The starting design is a 63-residue minibinder that lays its first helix across a loop-rich patch of the target, 6-phosphogluconolactonase. Every structure, contact and binding outcome here comes from computational prediction rather than measurement.

Target sequence: MATPITVLSSAAQIGEVVAEQILDRLAAADRYVVGFPAGRSATPVAAALGRLALQRGVRVDGLQVVMMDEYVTGQAGQWELLSPSTPHSCIGWAQRNLLGPLGLRQDSLVAPDPNEPGALEHEVLALGGIDLFLLASGQGDGHVALNGPGTPRDAPTRVVKLPESTRRDNLSTFPHLQSPADVPTYGVTIGTAELAELSHSVAMLLWGPNKAYAFDRVRQADSYDPMWPATIVHDCRNALIYADEEAAPKSEREGVS

Starting binder: MKKVKSWKKRPGETDEEHFKRRREHKKEMQKYFALFIAMGDDSYFNLDFEEFMDLVKKKFLGE

Along that helix, binder R22 and K26 pair with target carboxylates, while M29, Q30 and F33 gather around target P156. Binder S6, W7 and F49 meet target D154. Substitutions are always in the binder, and each mutant is built on the best design so far, the template.

The first mutant changes K to I at position 26, F to V at 45 and N to Y at 46. K26 forms salt bridges with target E121 and E197, and the other two touch target G150. This variant should bind far less tightly than the template. It has no reliable docked arrangement, plausibly because isoleucine cannot pair with either glutamate, though the loop substitutions may contribute.

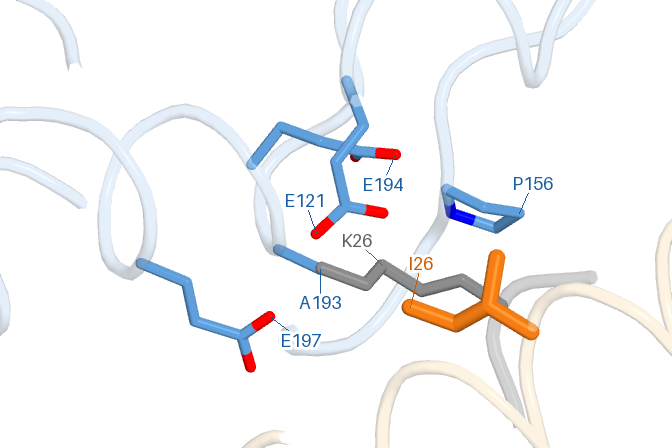
K to I at position 26, overlaid on the template's pose, with the old side chain gray, the new one orange and target E121, P156, E194 and E197 blue. Only one of the repeated predictions is pictured each time, with dashes for its possible hydrogen bonds; the text goes by what most predictions agree on, which may be fewer bonds.

Next come R to I at position 22, A to M at 38 and L to V at 47. R22 pairs with target E197, while A38 grazes target A76 and L47 grazes P152 and D154. The resulting complex is likely looser than the template's. I22 now rests on target D154 and M38 on A76, and binder R23 takes over the E197 bridge. Binder S6, W7 and F49 all lose their contacts with D154, which may outweigh the gains.

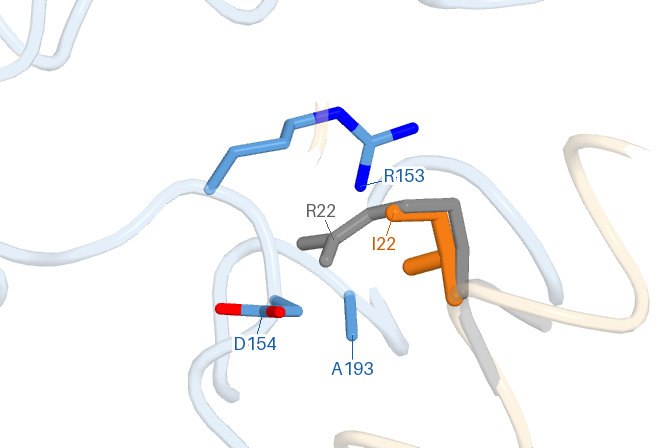
R to I at position 22 near target R153, D154 and A193, with the template overlaid on the new pose.

Another mutant combines R to K at position 22, Q to L at 30 and D to Y at 48. R22 bridges to target E197, Q30 hydrogen-bonds to the target's T157 backbone, and D48 brushes D154. Here's the predicted takeaway: binding deteriorates sharply. The binder's placement becomes uncertain. Leucine cannot make glutamine's hydrogen bond, which is one possible cause among the three changes.

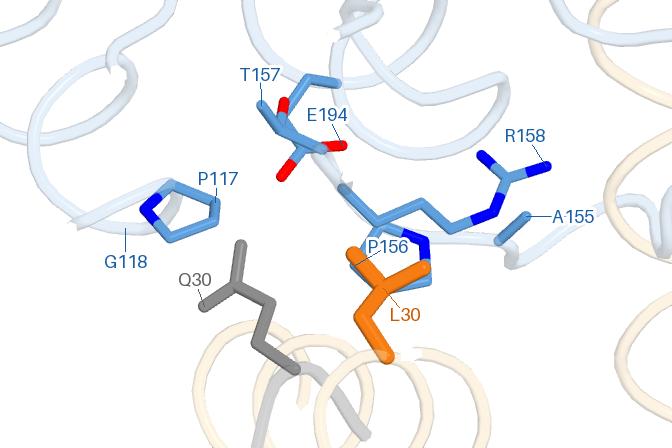
Q to L at position 30, overlaid on the template's pose near target P117, P156 and T157.

Now take M to W at position 29, where methionine lies against target P156. When this is introduced into the template, predicted binding is greatly weakened. No convincing pose emerges, so the bulky indole may be hard to accommodate among these neighbors.

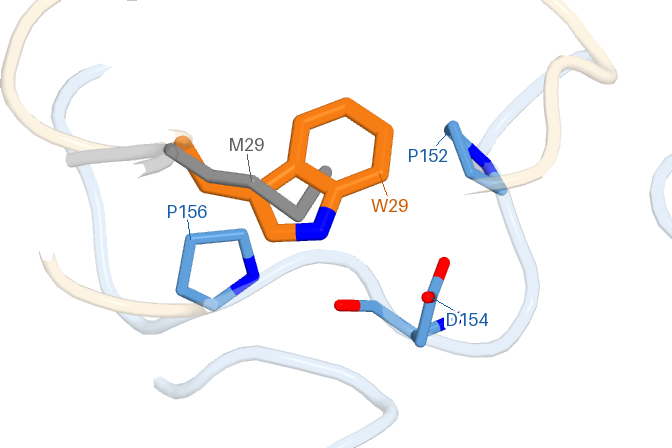
M to W at position 29 beside target P152, D154 and P156.

F to V at position 49 alters a second-helix residue whose backbone hydrogen-bonds to target D154. Judged against the template, it confers much diminished binding in the model. The binder finds no dependable position. Valine keeps the backbone groups, so I suspect the aromatic ring helps hold them in place.

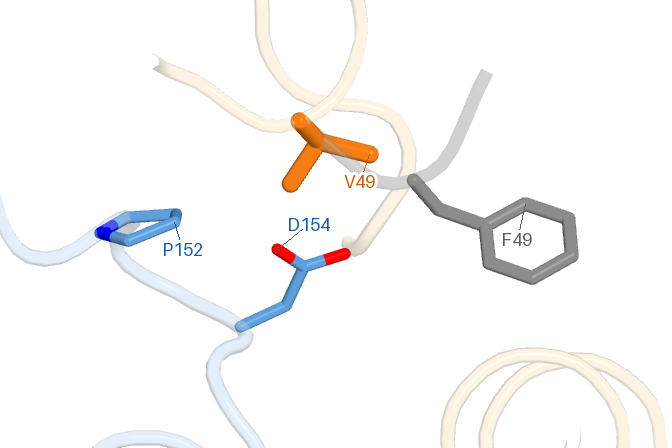
F to V at position 49 beside target P152 and D154.

Consider Q to H at position 30, A to E at 38 and D to N at 48. Q30 touches target P117 and P156 and bonds to T157, whereas the others only skim the target. This variant should bind far less tightly than the template. Its docking is unresolved. Histidine may miss glutamine's hydrogen-bond geometry, but its effect isn't isolated.

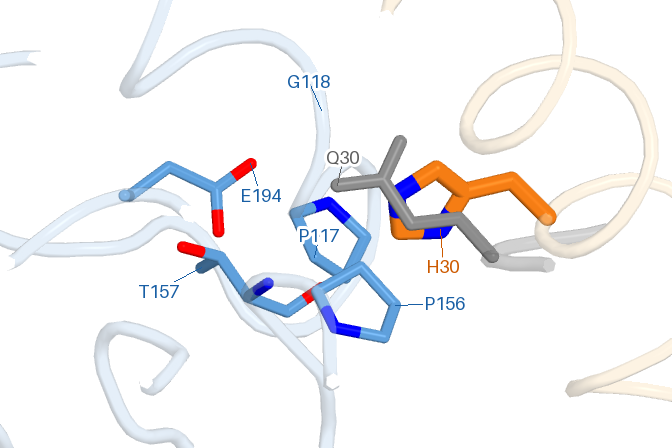
Q to H at position 30 among target P117, P156 and T157.

Q to H at position 30 also appears with S to Y at 6 and R to E at 23. Alongside Q30's bond to target T157, S6 hydrogen-bonds to target D154 and R23 just reaches E121. This complex is likely much looser than the template's. No trustworthy pose results. Besides the histidine, losing serine's bond or putting an acid near E121 could be responsible.

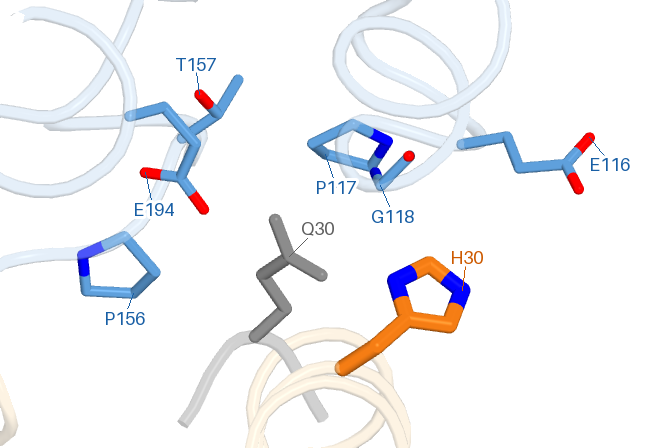
Q to H at position 30 with target E116, P117, P156 and T157.

M to A at position 29 changes the side chain resting on target P156. The computed takeaway is that binding deteriorates badly. The model cannot place the binder with confidence, perhaps because a lone methyl group covers too little of the proline ring.

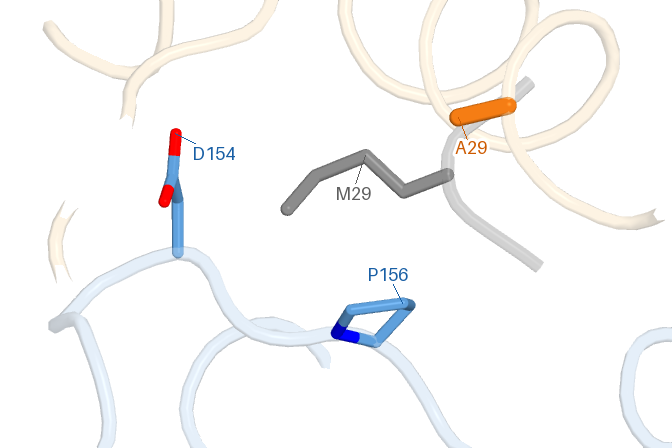
M to A at position 29, overlaid on the template's pose near target D154 and P156.

R to Y at position 22 replaces a salt-bridge partner of target E197. With this introduced into the template, expected binding is severely weakened. No clear binding mode remains. As a single substitution, it suggests that arginine's charge or reach matters at this acidic spot.

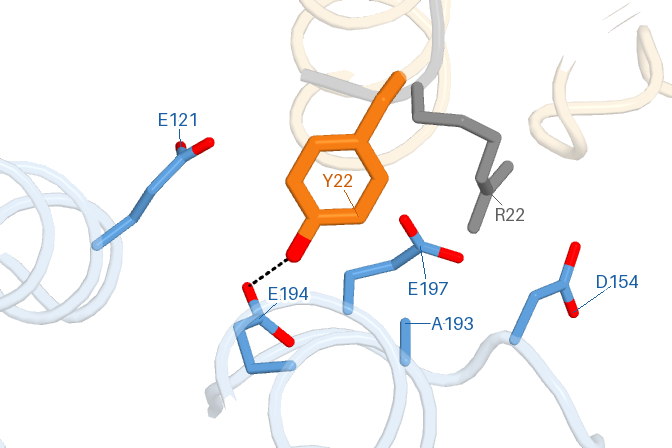
R to Y at position 22 near target E121, D154 and E197.

W to L at position 7 affects a binder loop residue that leans on target R153 and D154. Judged against the template, it confers greatly diminished predicted binding. The pose is again uncertain, and leucine probably cannot reproduce the broad, flat surface of the indole.

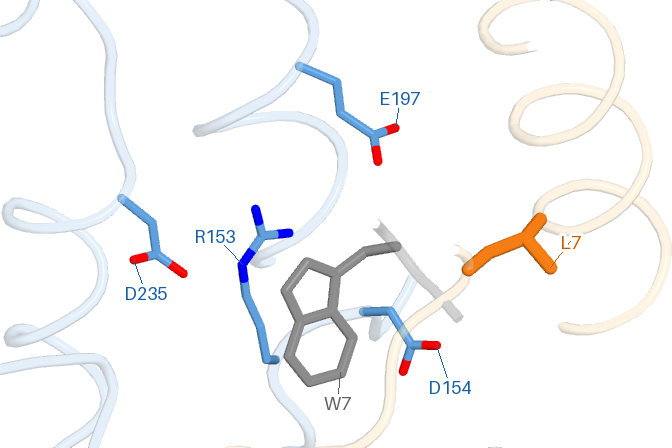
W to L at position 7, overlaid on the template's pose near target R153 and D154.

The next mutant joins M to W at position 29, F to H at 33 and F to Y at 49. M29 and F33 touch target P156, F33 also meets R158, and the F49 backbone bonds to D154. This variant should bind more tightly than the template, and all three substitutions carry forward.

W29 spreads across target P152, D154, A155 and P156. H33 keeps the R158 contact and adds a hydrogen bond to the target's V159 backbone, which a phenyl ring cannot make, while Y49 retains the D154 bond. Binder I37 leaves target V160, and target G150 loses its F45 contact and its hydrogen bond with N46. Since W29 alone fares poorly, it seems to need one or both partner substitutions.

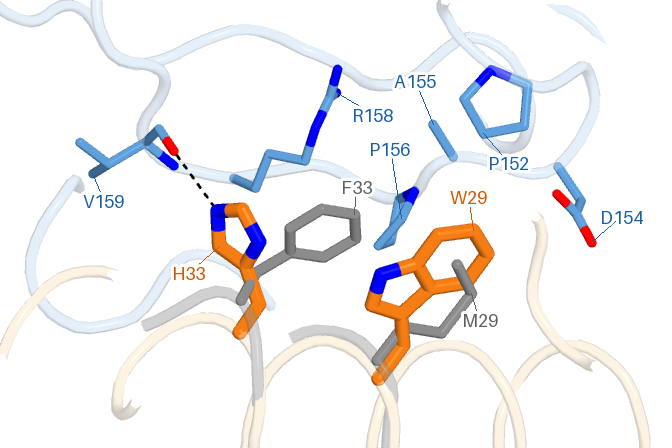
M to W at position 29 and F to H at 33, along target P152, D154, A155, P156, R158 and V159.

On this template, R to Y at position 23 replaces an arginine lying against target E121. The complex is likely far looser than before. Yet Y23 keeps that contact and hydrogen-bonds to target H122, and binder K26 gains a salt bridge to target E194. The contacts don't explain the result, though losing positive charge near an acidic surface might.

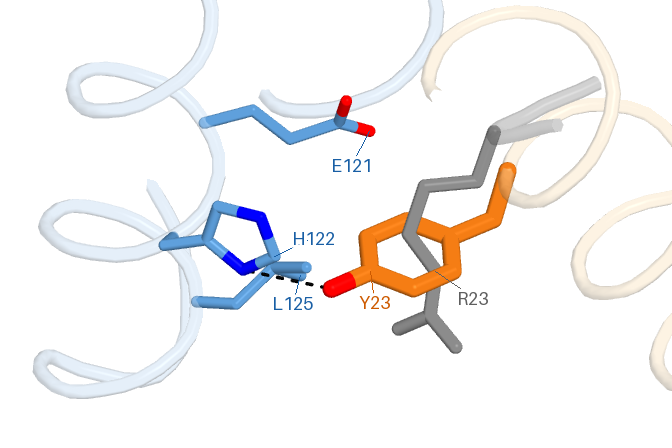
R to Y at position 23 beside target E121, H122 and L125.

Then come F to Y at position 19, R to L at 22 and N to D at 46. F19 sits on target L125 and L198, R22 engages E197 and the D154 backbone, and N46 touches G150. Here's the modelled takeaway: binding deteriorates steeply. The binder has no well-defined placement. Leucine can make neither of arginine's polar interactions, which fits the other results at 22, although any of the three could contribute.

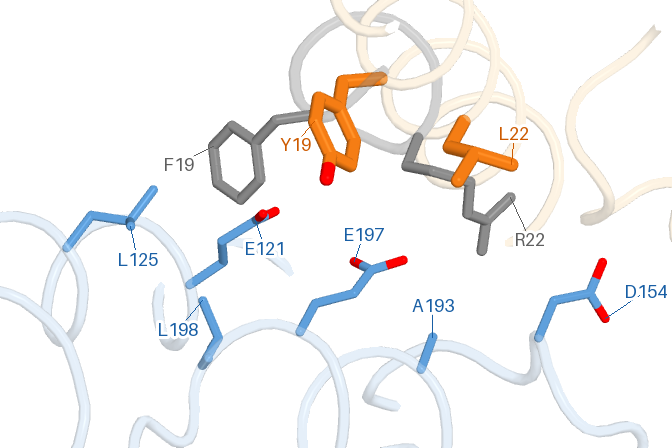
R to L at position 22 and F to Y at 19, near target L125, D154, E197 and L198.

H to Q at position 25 changes a first-helix residue with no persistent target contact. When it is introduced, predicted binding is improved, and this mutant becomes the template. Q25 makes no lasting contact either. Binder K26 gains a bridge to target E194, but so does K26 in the Y23 mutant, so that is hardly a full explanation. An indirect effect on the helix is possible.

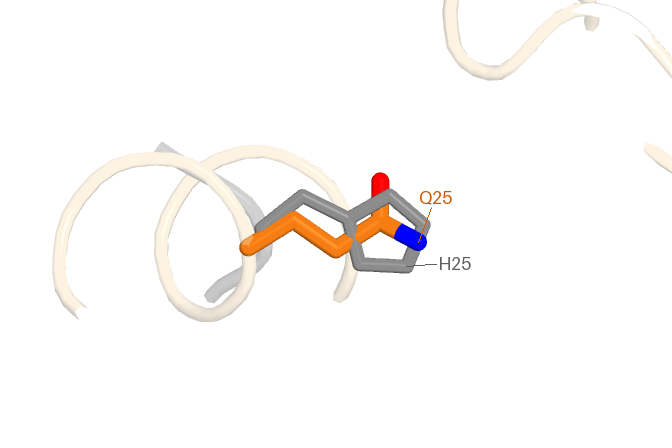
H to Q at position 25, with no target residue close enough to draw.

N to G at position 46 alters a binder loop residue resting on target G150. Judged against the template, it confers improved computed binding and is kept. G46 only grazes target G150 and P152, while binder F45 regains G150. Binder R23 and K26 lose packing against target L125 and E194, respectively. Glycine's flexibility may let the loop settle more comfortably.

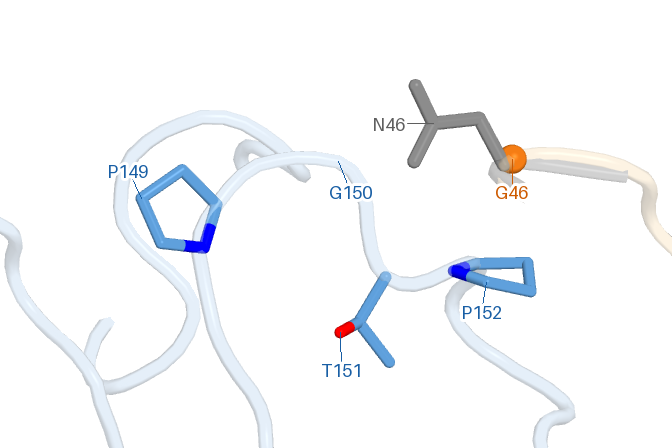
N to G at position 46 beside target P149, G150, T151 and P152.

Take R to E at position 23, W to Y at 29 and H to Q at 33. R23 touches target E121, W29 covers the target loop around P156, and H33 engages R158 and V159. This variant should bind far less tightly than the template. No credible pose is found. Repulsion from E121, a smaller ring at 29 and altered hydrogen bonding at 33 are all candidate causes.

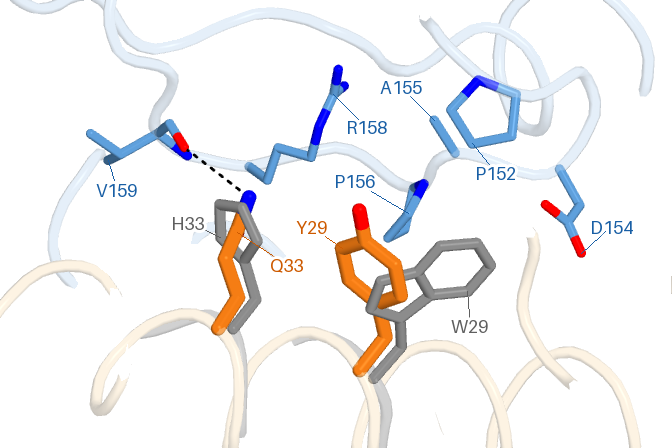
W to Y at position 29 and H to Q at 33, near target P152, P156, R158 and V159.

The best design overall carries Q25, W29, H33, G46 and Y49, and is predicted to bind far better than the start.

Final binder: MKKVKSWKKRPGETDEEHFKRRREQKKEWQKYHALFIAMGDDSYFGLDYEEFMDLVKKKFLGE

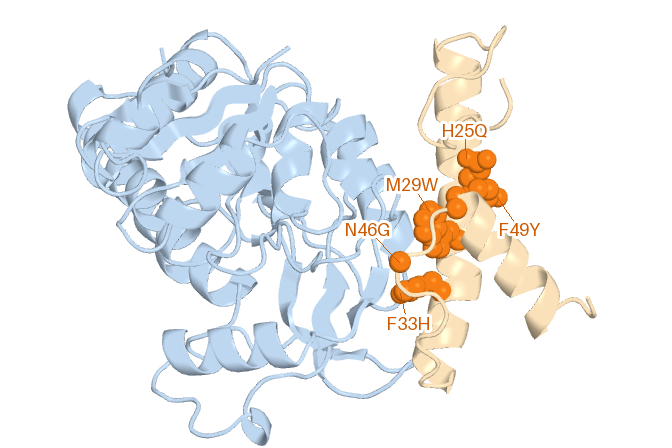
The whole final complex, with the target pale blue, the binder pale orange and side chains that differ from the start as orange spheres.

For this target, the predictions favor basic side chains at binder positions 22, 23 and 26, facing target E121 and E197. They favor a large aromatic at 7 against target R153 and D154, an aromatic at 49, and W29 over the P156 loop when accompanied by H33 and Y49. Polar S6, Q30 and H33 supply hydrogen bonds, and F19 covers two target leucines, though none of these four is tested alone. Glutamine at 25 and glycine at 46 appear to help indirectly. Avoid stripping positive charge from the helix, placing acids near target E121, shrinking the side chains at 7, 29 or 49, or introducing W29 by itself.